# Tuning a nanobody against a bacterial GIY-YIG domain-containing protein

The starting design is a nanobody (VHH) modelled against a bacterial GIY-YIG domain-containing protein, where it sits across a strand, a loop and neighbouring helices.

Target sequence: MEEYRYFIYILSNQSRTVFYTGVTNDLTKRVNEHRNNLTKGFTSKYNIKDLLYYEIFRDINLAIAREKQIKGGSRKKKLELIESMNKDMEDLYLKCKKSDL

Starting nanobody: QVQLVESGGGLVQPGGSLRLSCVDSRSISRSYYRNWYRQAPGKERELVAALLLDGYAMYADSVKGRFTISRDNAKNTVYLQMRDLKPEDTAVYYCNLVPLNIYGRDPWGQGTQVTVSS

Co-folded model of the target and the binder:
């Protein structure tokens, strides 16, 4: 069965001092837009382009609720999530593209 | 092949309780998070509860405070504890695993019938 996909994601700047949380139905496209400054706003203003974390959902309401929960959480909570998947806080963009996310 | 087996359904009176189980026969639960869905006759399948990898639990508004999702990784089992059951909870309940990568399939169980009737 083909199913819809929704993603929450966390982006960061080069120094890893700023985190941005978002939700999308096309992770690779959305991150590419951020990296190329095709989105006007916070991430382009502060050069927030590196993908550090993502989660996949089949239900839009679940994805939206998760995004809100992460946004409302502390920096410590965000770091714990990132480190659970990505201990070295490396940019995951190329992995995302290879996996057709 | 991932195989999911739901159990614990049955006929119960309003106000009663049931605990549903979903067993993953291939022991891959650590790579997936778990959902419970339900489908009443003539209605669309709806999300009831989800348990995310970090232990964050989410519920449909209609079941908040009455249903609890949990897991036992040693048994590869996810539970849905249902309390204060109402006639509108009558449905076939399905568990579903969502893989962390896009190439994994979303395995579904066969479902277990819950009927809440006077």

Residues are numbered sequentially along each chain, not by an antibody scheme. The binder's Leu47 (framework) and Ala50 and Met58 (CDR2) surround target Leu62. Also in CDR2, Leu52 lies against target Phe57 and Arg66, Asp54 forms a salt bridge with that arginine, and Tyr56 meets target Gln69. Tyr33 in CDR1 hydrogen-bonds to the strand's backbone, while CDR3 reaches target Arg58 and residues near both ends of the target chain.

All structures and outcomes here are computed predictions, and real binding may differ. Each variant is built on and compared with the reference, the best design so far, which is initially the starting nanobody.

## 1. Asp54Arg and Gly104Arg

With arginines at CDR2 position 54 and CDR3 position 104, predicted affinity is lower. Asp54 pairs with target Arg66 and touches Leu81, while Gly104 only grazes target Arg58. The variant has no reliable placement. Both new charges could be repelled by target arginines, but their effects cannot be separated.

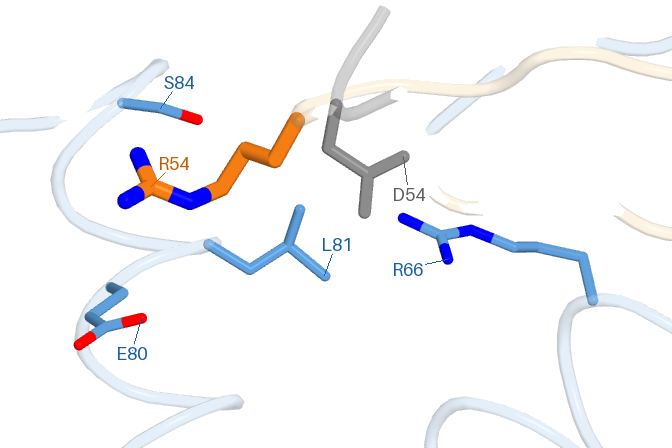
Asp54Arg, with the old side chain gray, the new one orange, and target Arg66, Glu80, Leu81 and Ser84 blue. These views use one predicted model apiece and draw its polar contacts as dashes; the description keeps to bonds found in a majority of the models.

## 2. Leu53Gly

Removing the Leu53 side chain from CDR2 brings a predicted gain. Neither residue holds a steady contact with the target, so contacts do not explain it. Glycine may let the loop settle more comfortably. This variant becomes the reference.

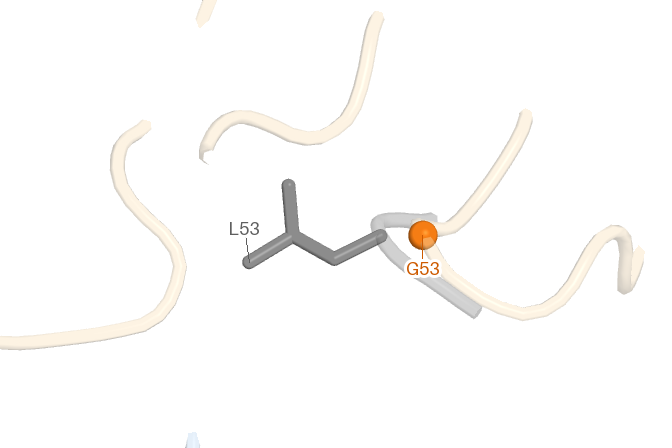
Leu53Gly, with no target residue near enough to show.

## 3. Leu52Phe

Phenylalanine at CDR2 position 52 leaves predicted affinity about the same. The ring keeps leucine's contacts with target Phe57 and Arg66 but gives up Leu62, which binder Leu47 picks up. A larger hydrophobic residue seems tolerated without adding anything, and Leu52 stays.

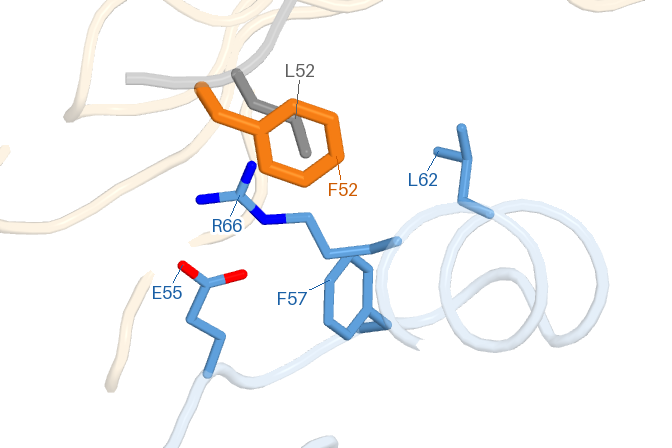
Leu52Phe beside target Phe57, Leu62 and Arg66.

## 4. Ile102Val

Shortening Ile102 in CDR3 to valine makes no clear predicted difference. Either side chain merely brushes target Ile56. Elsewhere, binder Leu100 gains contact with target Glu55, while binder Asp106 loses both its salt bridge to target Arg58 and an unfavorable approach to Glu3. The reference is unchanged.

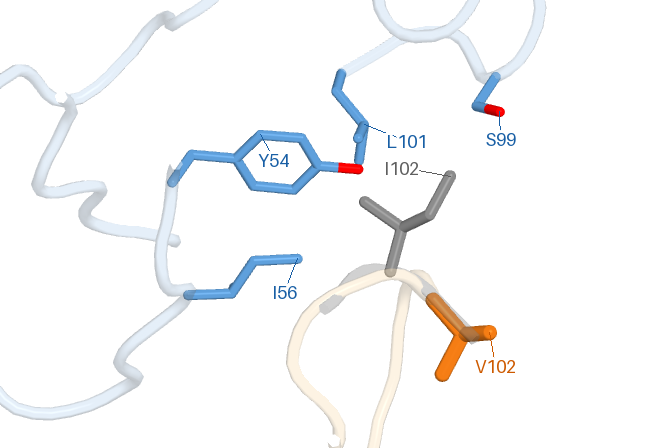
Ile102Val near target Tyr54, Ile56 and Leu101.

## 5. Asn101Gly

When Asn101 in CDR3 becomes glycine, predicted affinity holds roughly level. Its contact with target Tyr54 disappears, while binder Asp54 gains a salt bridge to target Lys77. These changes may offset each other, or both may be minor. The glycine is not kept.

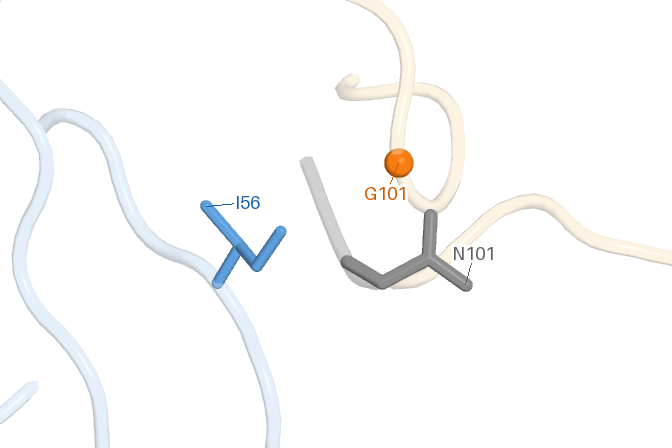
Asn101Gly near target Ile56, with the old binder overlaid on the new pose.

## 6. Ile102Thr

Threonine at position 102 gives neither a predicted gain nor a loss, and is not adopted. It too only skims target Ile56. The shifts seen with valine recur, and binder Asn101 adds a backbone hydrogen bond to target Tyr54 and a contact with Met85. Accepting both polar and nonpolar residues suggests that position 102 is peripheral.

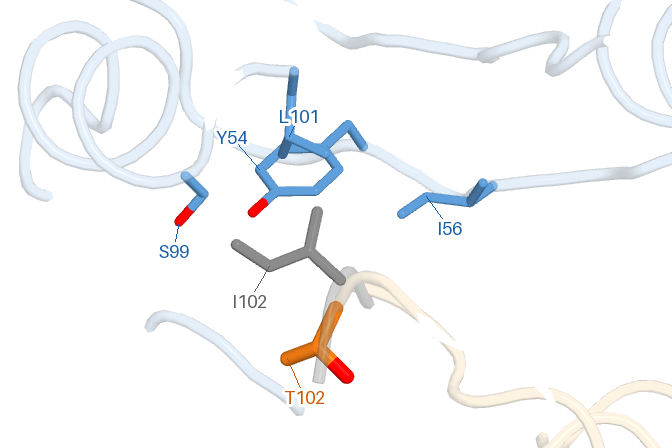
Ile102Thr near target Tyr54, Ile56 and Leu101.

## 7. Tyr56Arg and Val98Trp

Combining Tyr56Arg in CDR2 with Val98Trp in CDR3 produces a large predicted loss. In the reference, Tyr56 rests on target Gln69 and Val98 on target Arg58; the variant cannot be placed with confidence. Arginine may be repelled near target Arg66, or tryptophan may overfill valine's space.

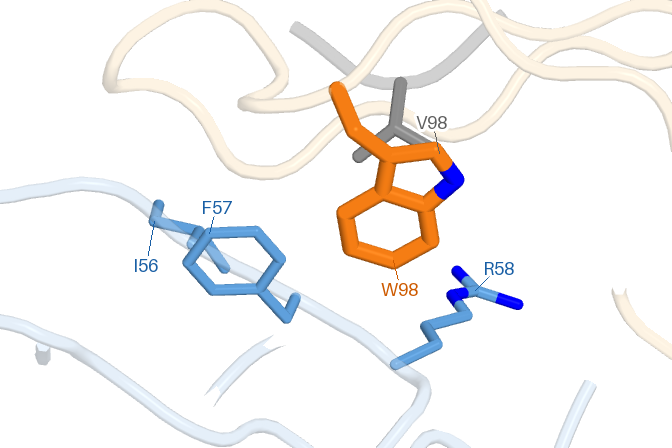
Val98Trp beside target Ile56, Phe57 and Arg58.

## 8. Tyr33Trp

Enlarging Tyr33 in CDR1 to tryptophan lowers predicted affinity. The tyrosine nestles against target Phe57 and Leu62 and hydrogen-bonds to the backbone of Arg58. The new pose is uncertain, but the bulkier indole, lacking a hydroxyl, probably cannot fill both roles.

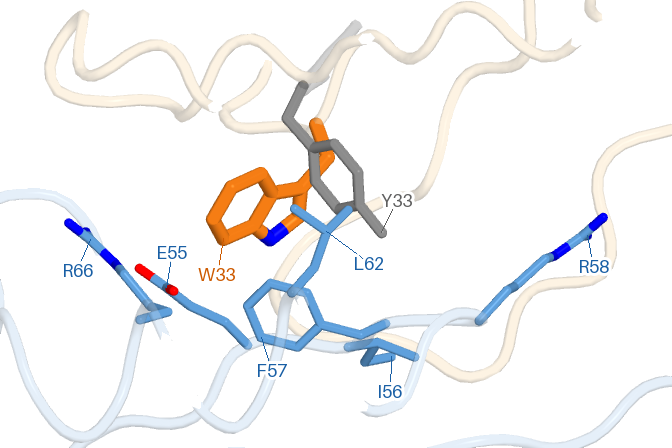
Tyr33Trp with target Phe57, Arg58 and Leu62.

## 9. Asp54Phe

With phenylalanine replacing Asp54, predicted affinity is lower. No dependable pose emerges, but a neutral ring cannot reproduce the salt bridge to target Arg66. Because this substitution comes alone, it suggests that the charge pair matters.

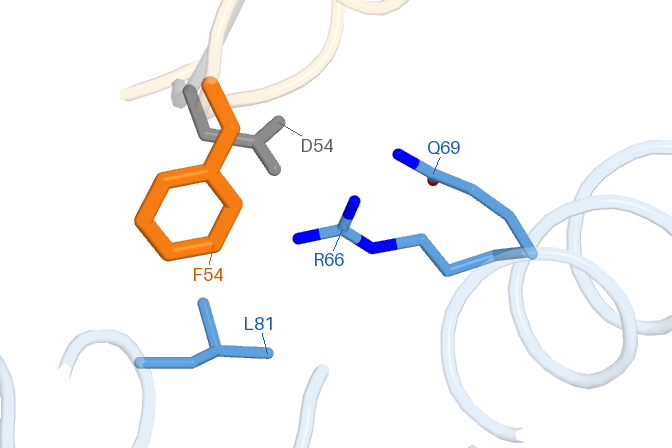
Asp54Phe overlaid on the reference pose, near target Arg66, Gln69 and Leu81.

## 10. Met58Gln and Pro99Tyr

Met58Gln in CDR2 and Pro99Tyr in CDR3 together give a predicted loss. Met58 lies across target Asn61, Leu62 and Ala65, whereas Pro99 hardly reaches target Ile56. The variant's contacts are unresolved. Glutamine may be too polar for this largely hydrophobic patch, or losing proline may loosen CDR3.

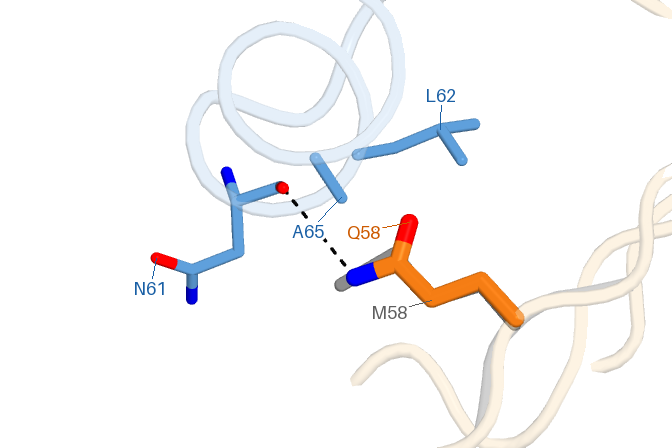
Met58Gln beside target Asn61, Leu62 and Ala65.

## 11. Ala50Asn

Changing Ala50 in CDR2 to asparagine makes predicted affinity much lower. Alanine's methyl group sits against target Leu62, and the variant finds no convincing fit. A larger, polar amide probably lacks both room and hydrogen-bond partners there.

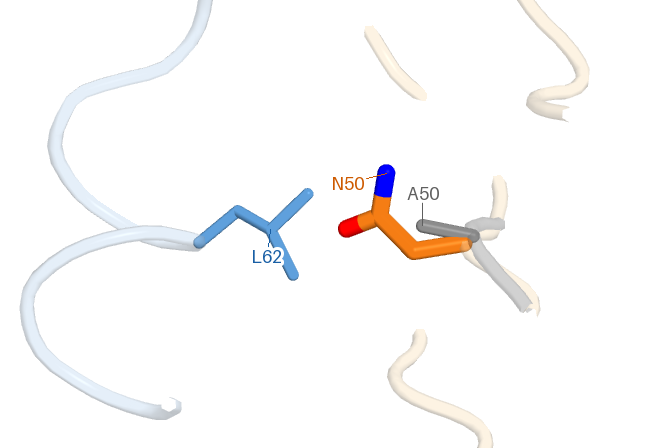
Ala50Asn overlaid on the reference pose, next to target Leu62.

## 12. Asp54Ser and Tyr103Lys

Serine at position 54 plus lysine at CDR3 position 103 yields a large predicted loss. The binder's placement becomes unreliable. Tyr103 has no lasting target contact in this reference, so losing the Asp54 salt bridge to target Arg66 is the likelier cause, though the pair does not isolate it.

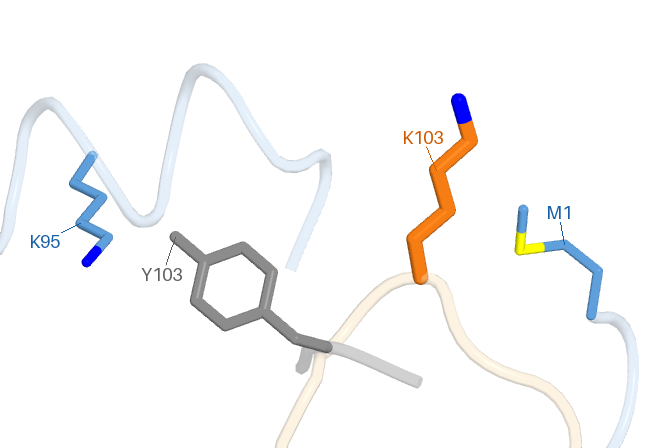
Tyr103Lys overlaid on the reference pose, with target Met1 and Lys95.

## 13. Asp54Leu and Ile102Gly

Pairing Asp54Leu with Ile102Gly lowers predicted affinity. Leucine resembles aspartate in shape but offers target Arg66 no charge. Glycine removes only a glancing contact with target Ile56, though it may also make CDR3 more flexible. Without a trustworthy pose, either could contribute.

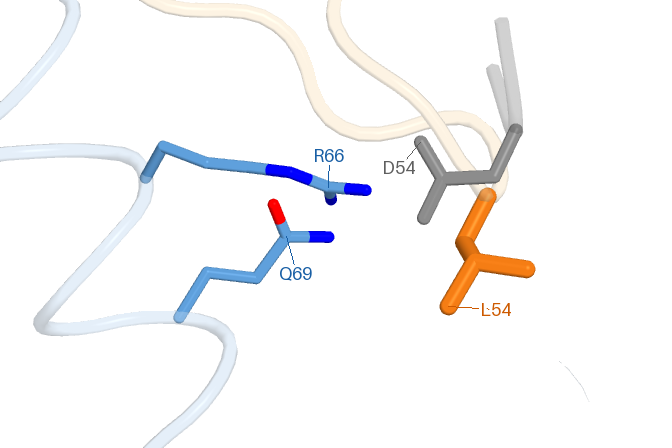
Asp54Leu near target Arg66 and Gln69.

## 14. Leu52Glu

With glutamate at position 52, predicted affinity is far lower. Leucine fits among target Phe57, Leu62 and Arg66, while the variant has no well-defined placement. The nearby arginine might seem to invite an acid, but burying a charge against the hydrophobic residues probably costs more than pairing could repay.

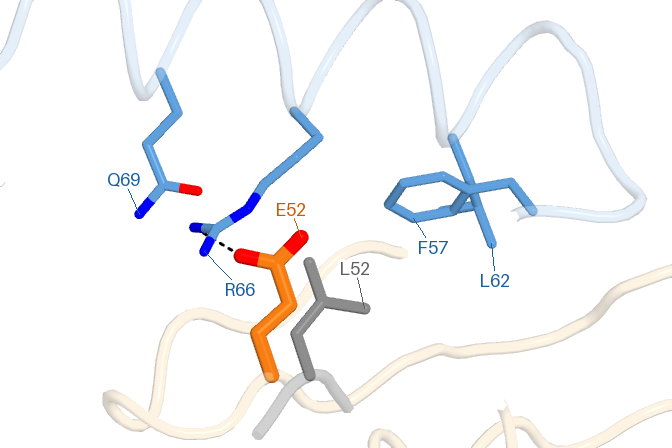
Leu52Glu among target Phe57, Leu62 and Arg66.

## 15. Leu52Asn and Asp54Trp

Introducing Leu52Asn and Asp54Trp together causes a large predicted loss. The new contacts cannot be read reliably. Asparagine puts a polar group where leucine meets target Phe57 and Leu62, and tryptophan removes the charge partner of target Arg66, so both plausibly hurt.

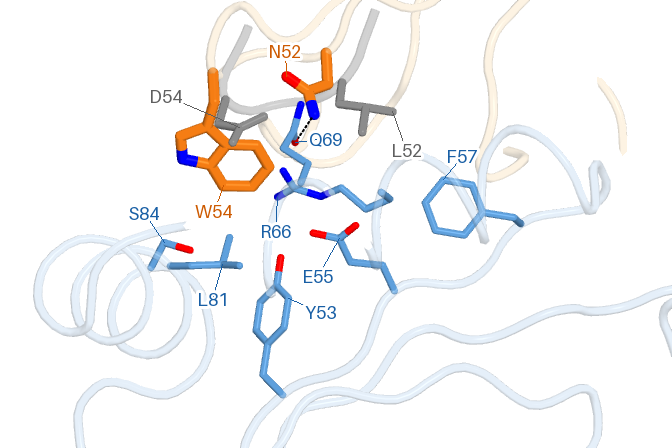
Leu52Asn and Asp54Trp with target Phe57, Arg66 and Leu81.

## 16. Asn101Tyr

Tyrosine in place of Asn101 in CDR3 brings a large predicted gain. Asparagine only leans on target Tyr54. The tyrosine lies against target Tyr53, Tyr54 and Met85, hydrogen-bonds to Tyr53 and makes a backbone hydrogen bond to Tyr54. Neighbouring binder Leu100 also settles against target Glu55 and Phe57.

A ring with a polar tip appears to suit this aromatic and hydrophobic patch. Asparagine covers little of it, which may be why trimming it to glycine makes little difference. This variant becomes the reference.

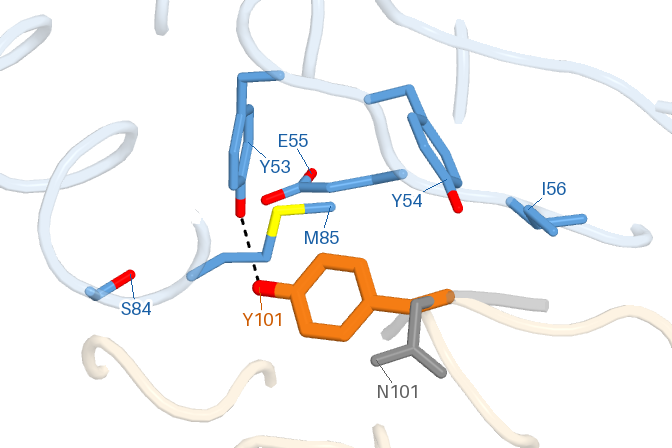
Asn101Tyr beside target Tyr53, Tyr54 and Met85.

## 17. Val98His and Tyr103Lys

With Val98His and Tyr103Lys in CDR3, predicted affinity is higher. Histidine keeps valine's contact with target Arg58. Tyr103, which in this reference lies against target Arg5 and Arg58, gives way to a lysine that hydrogen-bonds to the backbone of target Asp100 and touches Leu101. Binder Gly104 loses a backbone hydrogen bond to target Arg58.

Lysine may suit the target's acidic C-terminal end, but neither substitution can be credited alone. Its presence here fits the suspicion that Asp54Ser drives the loss in variant 12, although the backgrounds differ. Both His98 and Lys103 are carried forward.

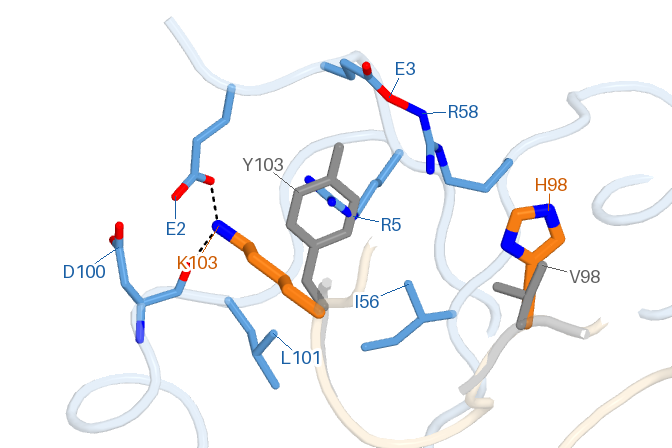
Val98His and Tyr103Lys with target Arg5, Arg58, Asp100 and Leu101.

## 18. Tyr56Val

Reducing Tyr56 in CDR2 to valine gives a predicted loss. Tyrosine hydrogen-bonds to the backbone of target Ala65 and lies along Arg66 and Gln69, whereas valine retains only Gln69. Binder Met58 shifts onto these target residues but apparently cannot replace the ring and its hydroxyl. Tyr56 stays.

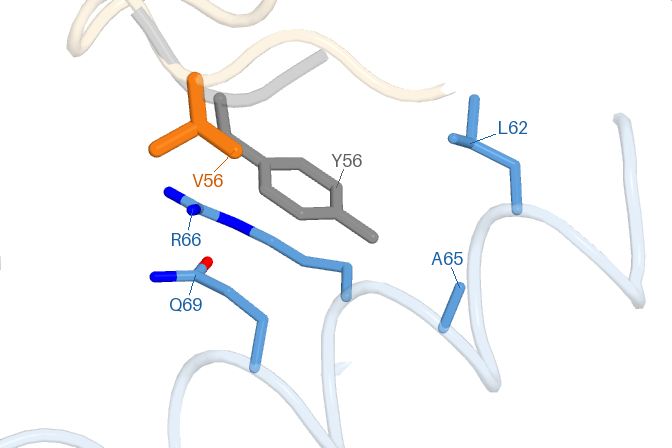
Tyr56Val beside target Ala65, Arg66 and Gln69.

## The final design and what the target favors

The best design is variant 17, which carries Leu53Gly, Val98His, Asn101Tyr and Tyr103Lys. Its predicted affinity is much higher than that of the starting nanobody, and its interface is modelled with confidence.

Final nanobody: QVQLVESGGGLVQPGGSLRLSCVDSRSISRSYYRNWYRQAPGKERELVAALLGDGYAMYADSVKGRFTISRDNAKNTVYLQMRDLKPEDTAVYYCNLHPLYIKGRDPWGQGTQVTVSS

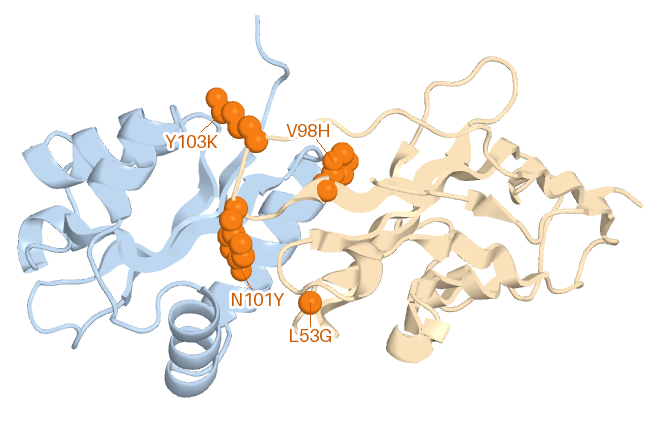
The final complex, with the target pale blue, the binder pale orange and side chains that differ from the start as orange spheres.

The predictions favor a hydrophobic core around target Phe57 and Leu62. The binder supplies it with a small Ala50, leucine or phenylalanine at 52, and the flanking Leu47 and Met58. Beside this core, position 54 is best left as an aspartate facing target Arg66, since every variant that replaces it shows a predicted loss.

Tyrosines at binder positions 33, 56 and 101 each combine ring contacts with hydrogen bonding. Tyr101 covers target Tyr53, Tyr54 and Met85, while binder Leu100 pairs backbone to backbone with target Ile56. Glycine is favored over leucine at binder position 53 for reasons the contacts do not reveal, His98 and Lys103 are favored as a pair, and position 102 accepts isoleucine, valine or threonine.

The predictions argue against polar or charged side chains at binder positions 50 and 52, removing the acid at 54, enlarging Tyr33 and shrinking Tyr56.